Student: The target is a bacterial DUF6036 domain-containing protein: MGKTSVRFASVEDVIVHKVIAGRPRDLEDVRSILIKNPGVDLAYVRRWLKEFSEALAEPFLERFEQTWEESQ

The starting nanobody, numbered sequentially along its chain, is: QVQLQESGGGLVQPGGSLRLSCAASGSILRFFIMGWYRQAPGKQRELVAAIFNDGSTIYADSVKGRFTISRDNAKNTVYLQMNSLKPEDTAVYYCTAKEYRSDDLYWGQGTQVTVSS

In silico complex, binder last:
């Protein structure tokens, strides 16, 4: 029943935003979100982080992958 | 269907300023991210600046300190204030927008910025 309202950021959008922000607190939040939400759409998160990584020449995708590995 | 219309481009001397505007055909509150990309002839497009739903911003290193992205929700418009312009900033500038939990990135038609002595 968990259809997402268009007014609110999805769990996936929150992860993308926090990985881009990249502060230690943001990455701690991402770890918690991933633990609490095992059904997160990882393909969506990876697609957008790849886009922003290429556009800004920043290792956002790698930052996410490290955080994902740590949450397992 | 969202339409984004850029304006404010033109010819300017190095060191000059321009303000780009991007008017959306509807409420910009529907977007998680709005931003500006640019593309110079023969080069790949690059993200210049973006603004998130909570007002936080990101910038390419090449424009930090010179460009400012902002938005006016009442006017459904996003702006790019470009100061201290350099010839390297010459490009077509595209407004972009991303809805929440969407695979789509909407693009405007582009506005030309030319920085030349």
């Amino acid at each position: 029943m968990g259809k997402t309202s268009v007014r609110f950021a999805s769990v996936e959008d929150v992860i993308v935003h926090k990985v881009i922000a990249g502060r230690p607190r943001d990455l701690e939040d991402v770890r918690s979100i991933l633990i609490k939400n095992p059904g997160v759409d990882l393909a969506y998160v990876r697609r957008w982080l790849k886009e922003f990584s290429e556009a800004l020449a920043e290792p956002f995708l790698e930052r996410f992958e490290q955080t994902w590995e740590e949450s397992q | 269907q969202v339409q984004l219309q850029e304006s404010g481009g033109g010819l300017v001397q190095p060191g000059g300023s321009l303000r780009l505007s991007c008017a959306a055909s509807g409420s910009i509150l529907r977007f998680f991210i709005m931003g500006w990309y640019r593309q110079a002839p023969g080069k790949q497009r690059e993200l210049v600046a973006a603004i998130f739903n909570d007002g936080s911003t990101i910038y390419a290193d090449s424009v930090k300190g010179r460009f400012t992205i902002s938005r006016d929700n009442a006017k459904n418009t996003v702006y790019l204030q470009m100061n201290s312009l350099k010839p390297e900033d010459t490009a077509v500038y595209y407004c972009t927008a991303k809805e929440y939990r969407s695979d789509d990135l909407y693009w405007g038609q582009g506005t030309q910025v030319t920085v030349s002595s």

Tutor: Every structure and outcome here comes from computer prediction, with nothing measured in an experiment.

Student: What does S102I do? In the binder's CDR3, S102 makes backbone hydrogen bonds to the target's Y44 and W48.

Tutor: It is predicted to be harmful. I102 loses those bonds and only grazes both residues, though binder D103 now rests against Y44. A bulky, branched side chain may keep the backbone from coming close enough.

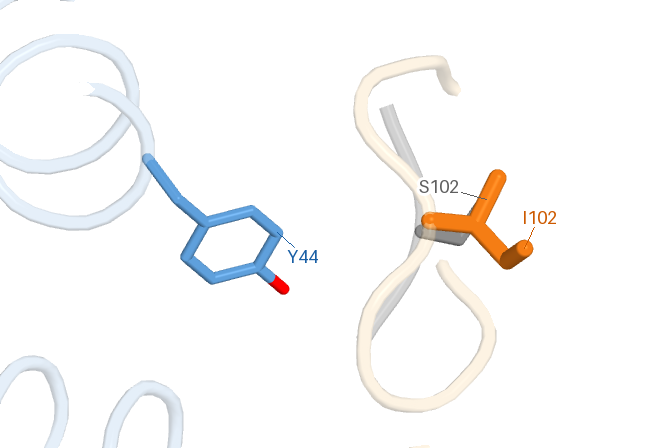
S102I beside target Y44, with the old side chain gray, the new one orange and target residues blue. The close-ups each come from a single predicted structure, whose polar contacts are dashed; the text goes by what most predictions agree on, which may be fewer bonds.

Student: And S102R, replacing the same serine?

Tutor: The modelled interface deteriorates, and the binder has no reliable placement. With no contacts to read, I can only suspect that arginine is too large here.

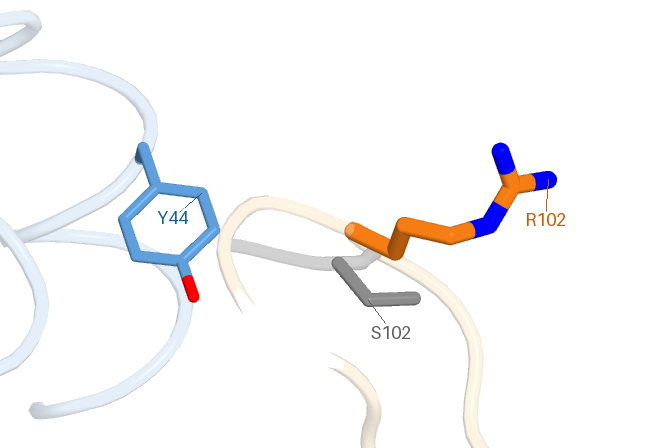
S102R with target Y44.

Student: What about F32Y, Y100V and D104E together? F32 in CDR1 lies against target D13 and H17. In CDR3, Y100 sits on target F8 and A9, and D104 brushes W48.

Tutor: That is a predicted gain, and this variant becomes the parent. Y32 packs against A9 and D13 and hydrogen-bonds to H17 and the D13 backbone, while V100 and E104 keep their predecessors' contacts. Binder framework residues Y37 and L47 gain contacts with target A55, though binder F52 leaves target I20. The tyrosine hydroxyl plausibly helps, but no change is tested alone.

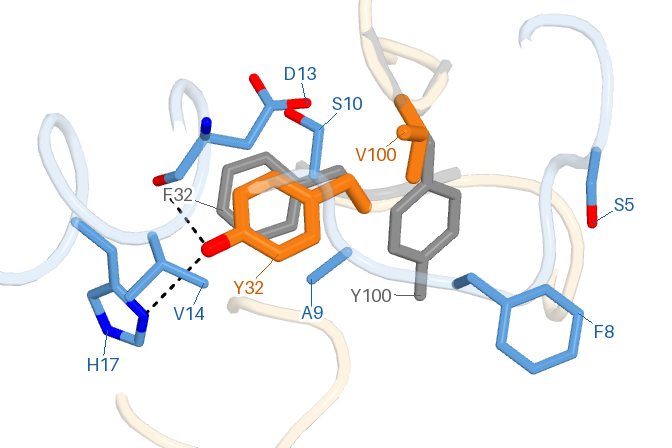
F32Y and Y100V with target F8, A9, D13 and H17.

Student: Suppose we combine I58L, V100A and L105Q. I58 in CDR2 touches target I20, V100 covers F8 and A9, and L105 in CDR3 leans on W48.

Tutor: The predicted loss is large, with no dependable pose. Three hydrophobic contacts are reshaped, shrunk or made polar at once, so the blame cannot be assigned.

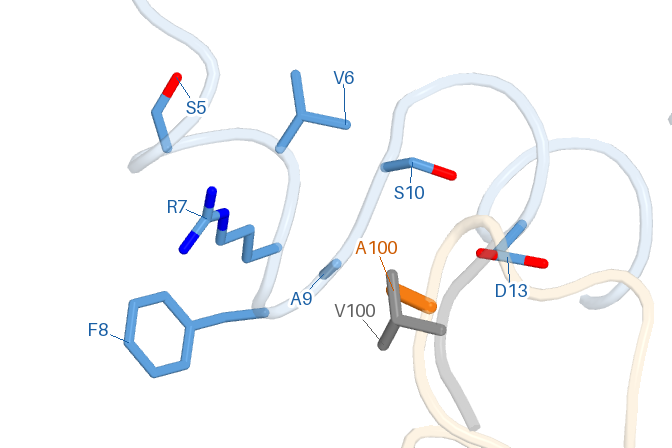
V100A near target F8, A9 and S10.

Student: How does S102A fare? The parent still has serine there, its backbone bonded to target Y44 and W48.

Tutor: The modelled interface improves, and A102 is carried forward. Both backbone bonds survive, and binder R101 gains packing against target D41. The position seems to need smallness more than a hydroxyl.

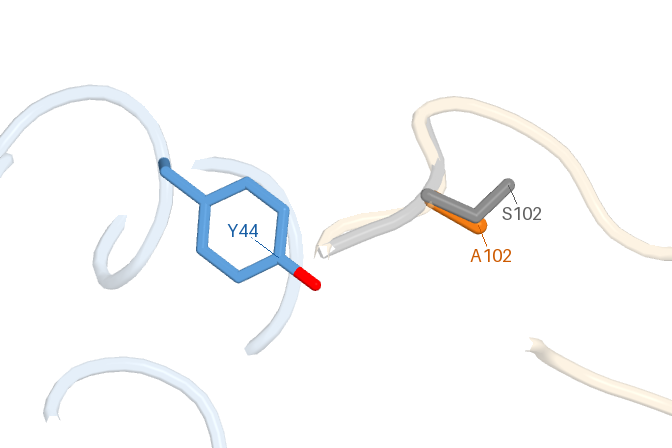
S102A with target Y44.

Student: In CDR2, S56 hydrogen-bonds to target H17. What happens with S56T?

Tutor: It is predicted to be very harmful. T56 keeps the bond and binder F52 regains target I20, but Y37 and L47 lose the contacts they had gained with target A55. Threonine's branch might shift how the binder sits, although the local contacts hardly explain so large an effect.

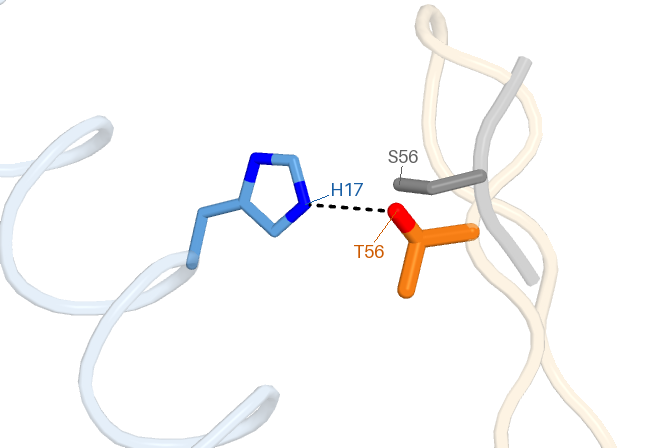
S56T with target H17.

Student: Take L29I, R101K and A102V. L29 in CDR1 has no stable target contact. R101 forms salt bridges with target E12 and D41, packs against S10 and Y44, and bonds through backbone to D13 and Y44. A102 has its backbone bonds to Y44 and W48.

Tutor: The modelled interface deteriorates sharply, leaving no trustworthy pose. Lysine may not bridge two carboxylates as arginine's broad guanidinium can, and valine may crowd position 102. Neither explanation is isolated.

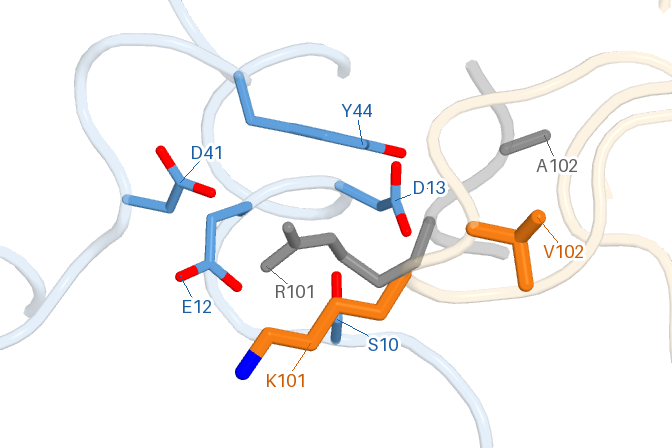
R101K and A102V with target E12, D13, D41 and Y44.

Student: What of D54R with K98Y? D54 in CDR2 only skims target H17. K98 in CDR3 makes a salt bridge to D13, hydrogen-bonds to Y44 and lies against W48.

Tutor: Together they bring a large predicted loss, and the binder's position becomes uncertain. Tyrosine cannot replace lysine's charge pairing with D13, but the charge reversal at 54 could also matter.

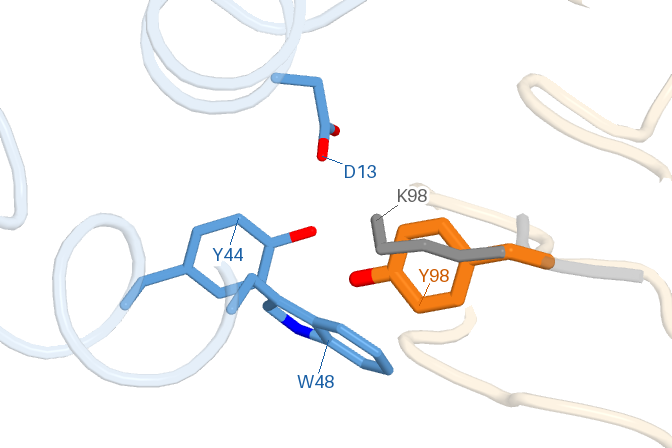
K98Y laid onto the parent's pose, with target D13, Y44 and W48.

Student: And I58L by itself, where isoleucine meets target I20?

Tutor: This is predicted to be harmful. L58 reaches both I20 and L56 on the target, yet binder R101 loses its packing on D41. Side-chain shape may matter here, since touching an extra residue brings no benefit.

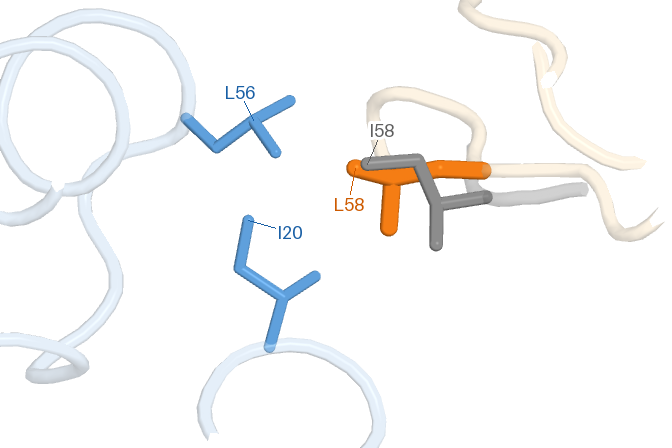
I58L with target I20 and L56.

Student: How about I33V and L105F? I33 in CDR1 rests on the target's F52, and L105 on its W48.

Tutor: The pair gives a predicted loss. F105 spreads across target W48, E51 and F52, but V33 has no lasting contact, and binder Y32 loses its hydrogen bond to H17. Valine may be too short, or the new ring may displace the binder.

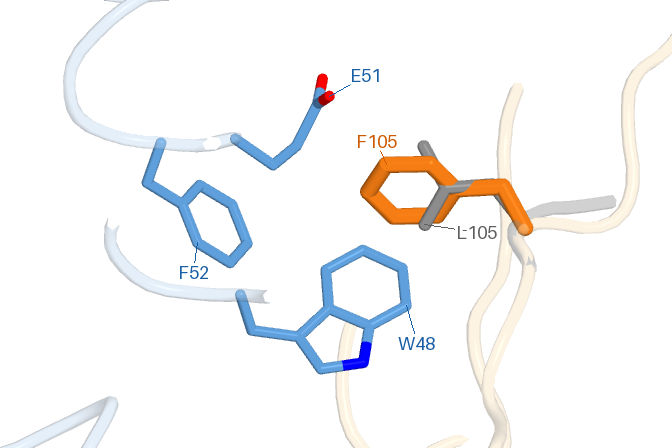
L105F with target W48, E51 and F52.

Student: What does S56D do to the serine's hydrogen bond with target H17?

Tutor: The change is predicted to be harmless, with no real gain, so the parent keeps serine. D56 retains the bond, packs against H17 and adds a salt bridge to target R23. The cost of taking a charge partly out of water may offset that pairing.

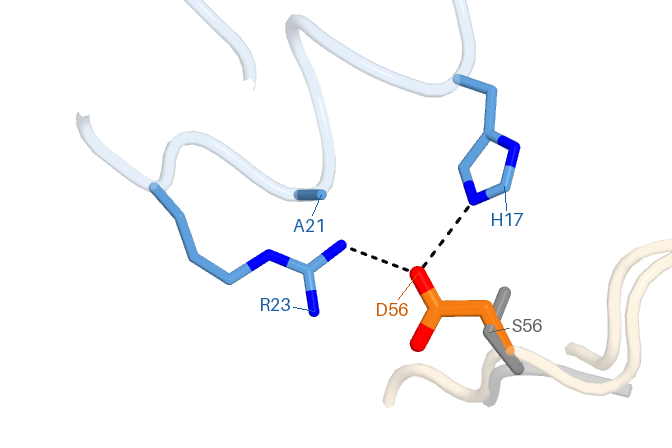
S56D with target H17, A21 and R23.

Student: The binder's own F52, in CDR2, lies against target H17. What about F52N?

Tutor: A large predicted loss follows, and no pose is convincing. Asparagine is smaller and polar, so the ring's broad contact with the histidine probably matters.

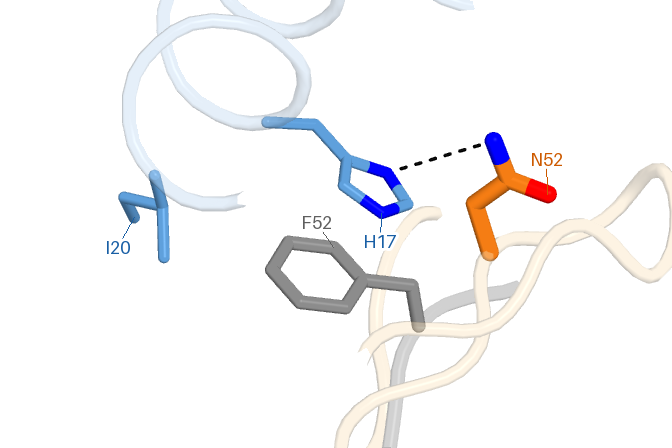
Binder F52N with target H17 and I20.

Student: Consider L29Y with K98Y. L29 makes no steady contact, while K98 engages target D13, Y44 and W48.

Tutor: This variant is predicted to be very harmful and has no reliable placement. Both variants containing K98Y fare badly, which points toward the lysine, though each carries a second change.

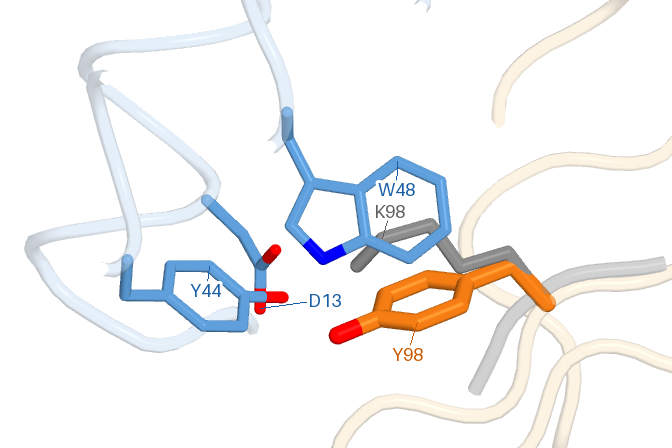
K98Y superposed on the parent's pose, beside target D13, Y44 and W48.

Student: What about D54F, given that D54 scarcely reaches target H17?

Tutor: The modelled interface deteriorates greatly. F54 finds no steady partner, and binder R101 stops packing against target D41. These contacts explain little; perhaps aspartate supports the shape of CDR2.

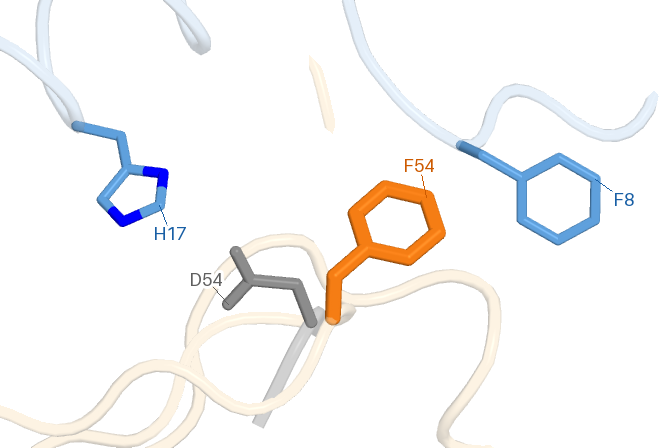
D54F with target F8 and H17.

Student: And S56E with I58T? S56 bonds to target H17, and I58 packs against I20.

Tutor: They are predicted to be harmful. E56 keeps the H17 bond and pairs with target R23, and binder F52 regains I20, but T58 only grazes target I20 and L56. Since aspartate is tolerated at 56, weaker hydrophobic packing at 58 is a plausible cause, though glutamate's extra length could contribute.

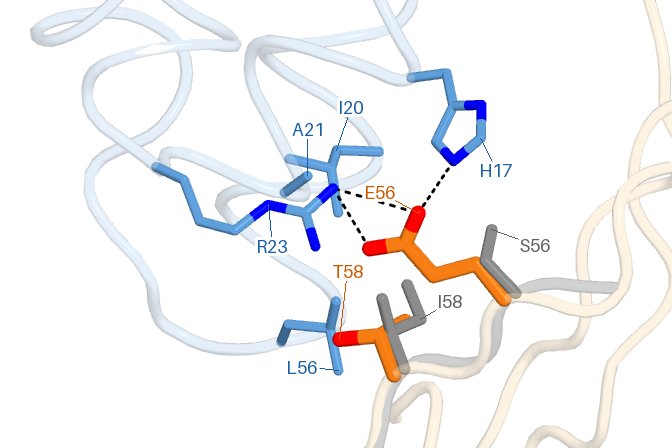
S56E and I58T with target H17, I20, R23 and L56.

Student: V100 now covers target F8, A9 and S10. How does V100N fare?

Tutor: The predicted loss is large. N100 holds only A9, and binder Y37 loses its packing on target A55. A polar amide probably suits this patch less well than valine's nonpolar surface.

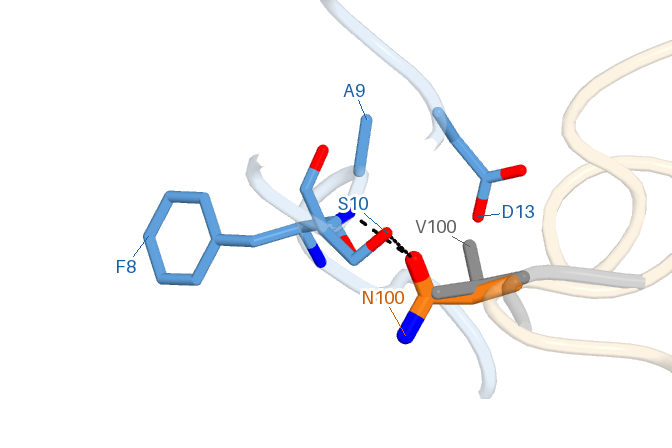
V100N with target F8, A9 and S10.

Student: What about D103W with L105M? D103 in CDR3 has a backbone hydrogen bond to target R47, and L105 lies on W48.

Tutor: They are predicted to be helpful, and both are kept. W103 preserves the backbone bond and packs against target A43, Y44 and R47, while M105 stays on W48. The broad indole covering that helix is a likely contributor, but methionine's share cannot be separated.

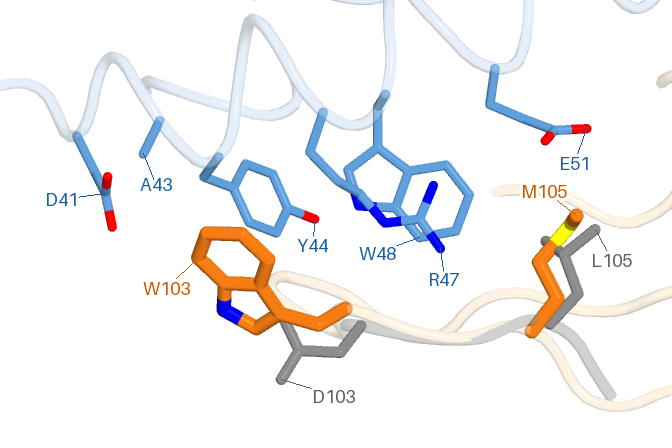
D103W and L105M with target A43, Y44, R47 and W48.

Student: Which design comes out best overall?

Tutor: That last variant, carrying F32Y, Y100V, S102A, D103W, D104E and L105M. It has a confidently modelled interface and a large predicted gain over the start. Its sequence is: QVQLQESGGGLVQPGGSLRLSCAASGSILRFYIMGWYRQAPGKQRELVAAIFNDGSTIYADSVKGRFTISRDNAKNTVYLQMNSLKPEDTAVYYCTAKEVRAWEMYWGQGTQVTVSS

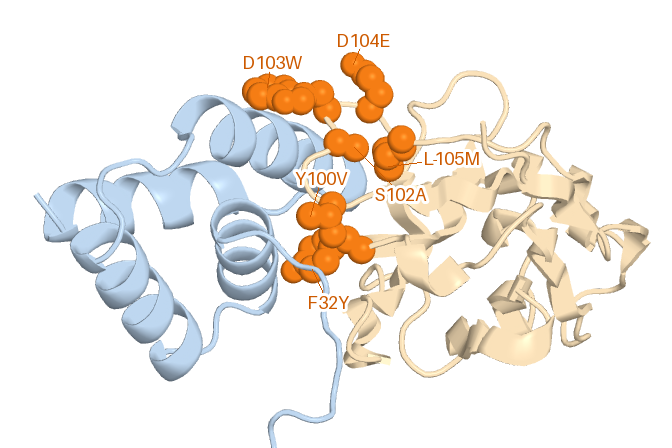
The final complex, with the target pale blue, the binder pale orange and side chains that differ from the start as orange spheres.

Student: So what does this target want from a binder?

Tutor: The predictions favor a CDR3 with positive charges facing the target's acids: K98 at D13, and R101 between E12 and D41. They favor nonpolar V100 against target F8 and A9, and a small residue at 102 whose backbone can reach Y44 and W48. In the best design, W103 covers the target helix around Y44, E104 pairs with R47, and M105 rests on W48.

Around target H17, they favor the aromatic binder residues Y32 and F52, with serine or aspartate at 56. Binder I58 and I33 supply hydrophobic contact with the target's I20 and F52 respectively, while framework Y37 and L47 hold the stretch from target E51 to L56.

The predictions argue against bulk at binder position 102, asparagine at 52 or 100, threonine at 56, leucine at 58 and phenylalanine at 54. Replacing K98 or R101 also looks risky, although that evidence comes only from combined changes.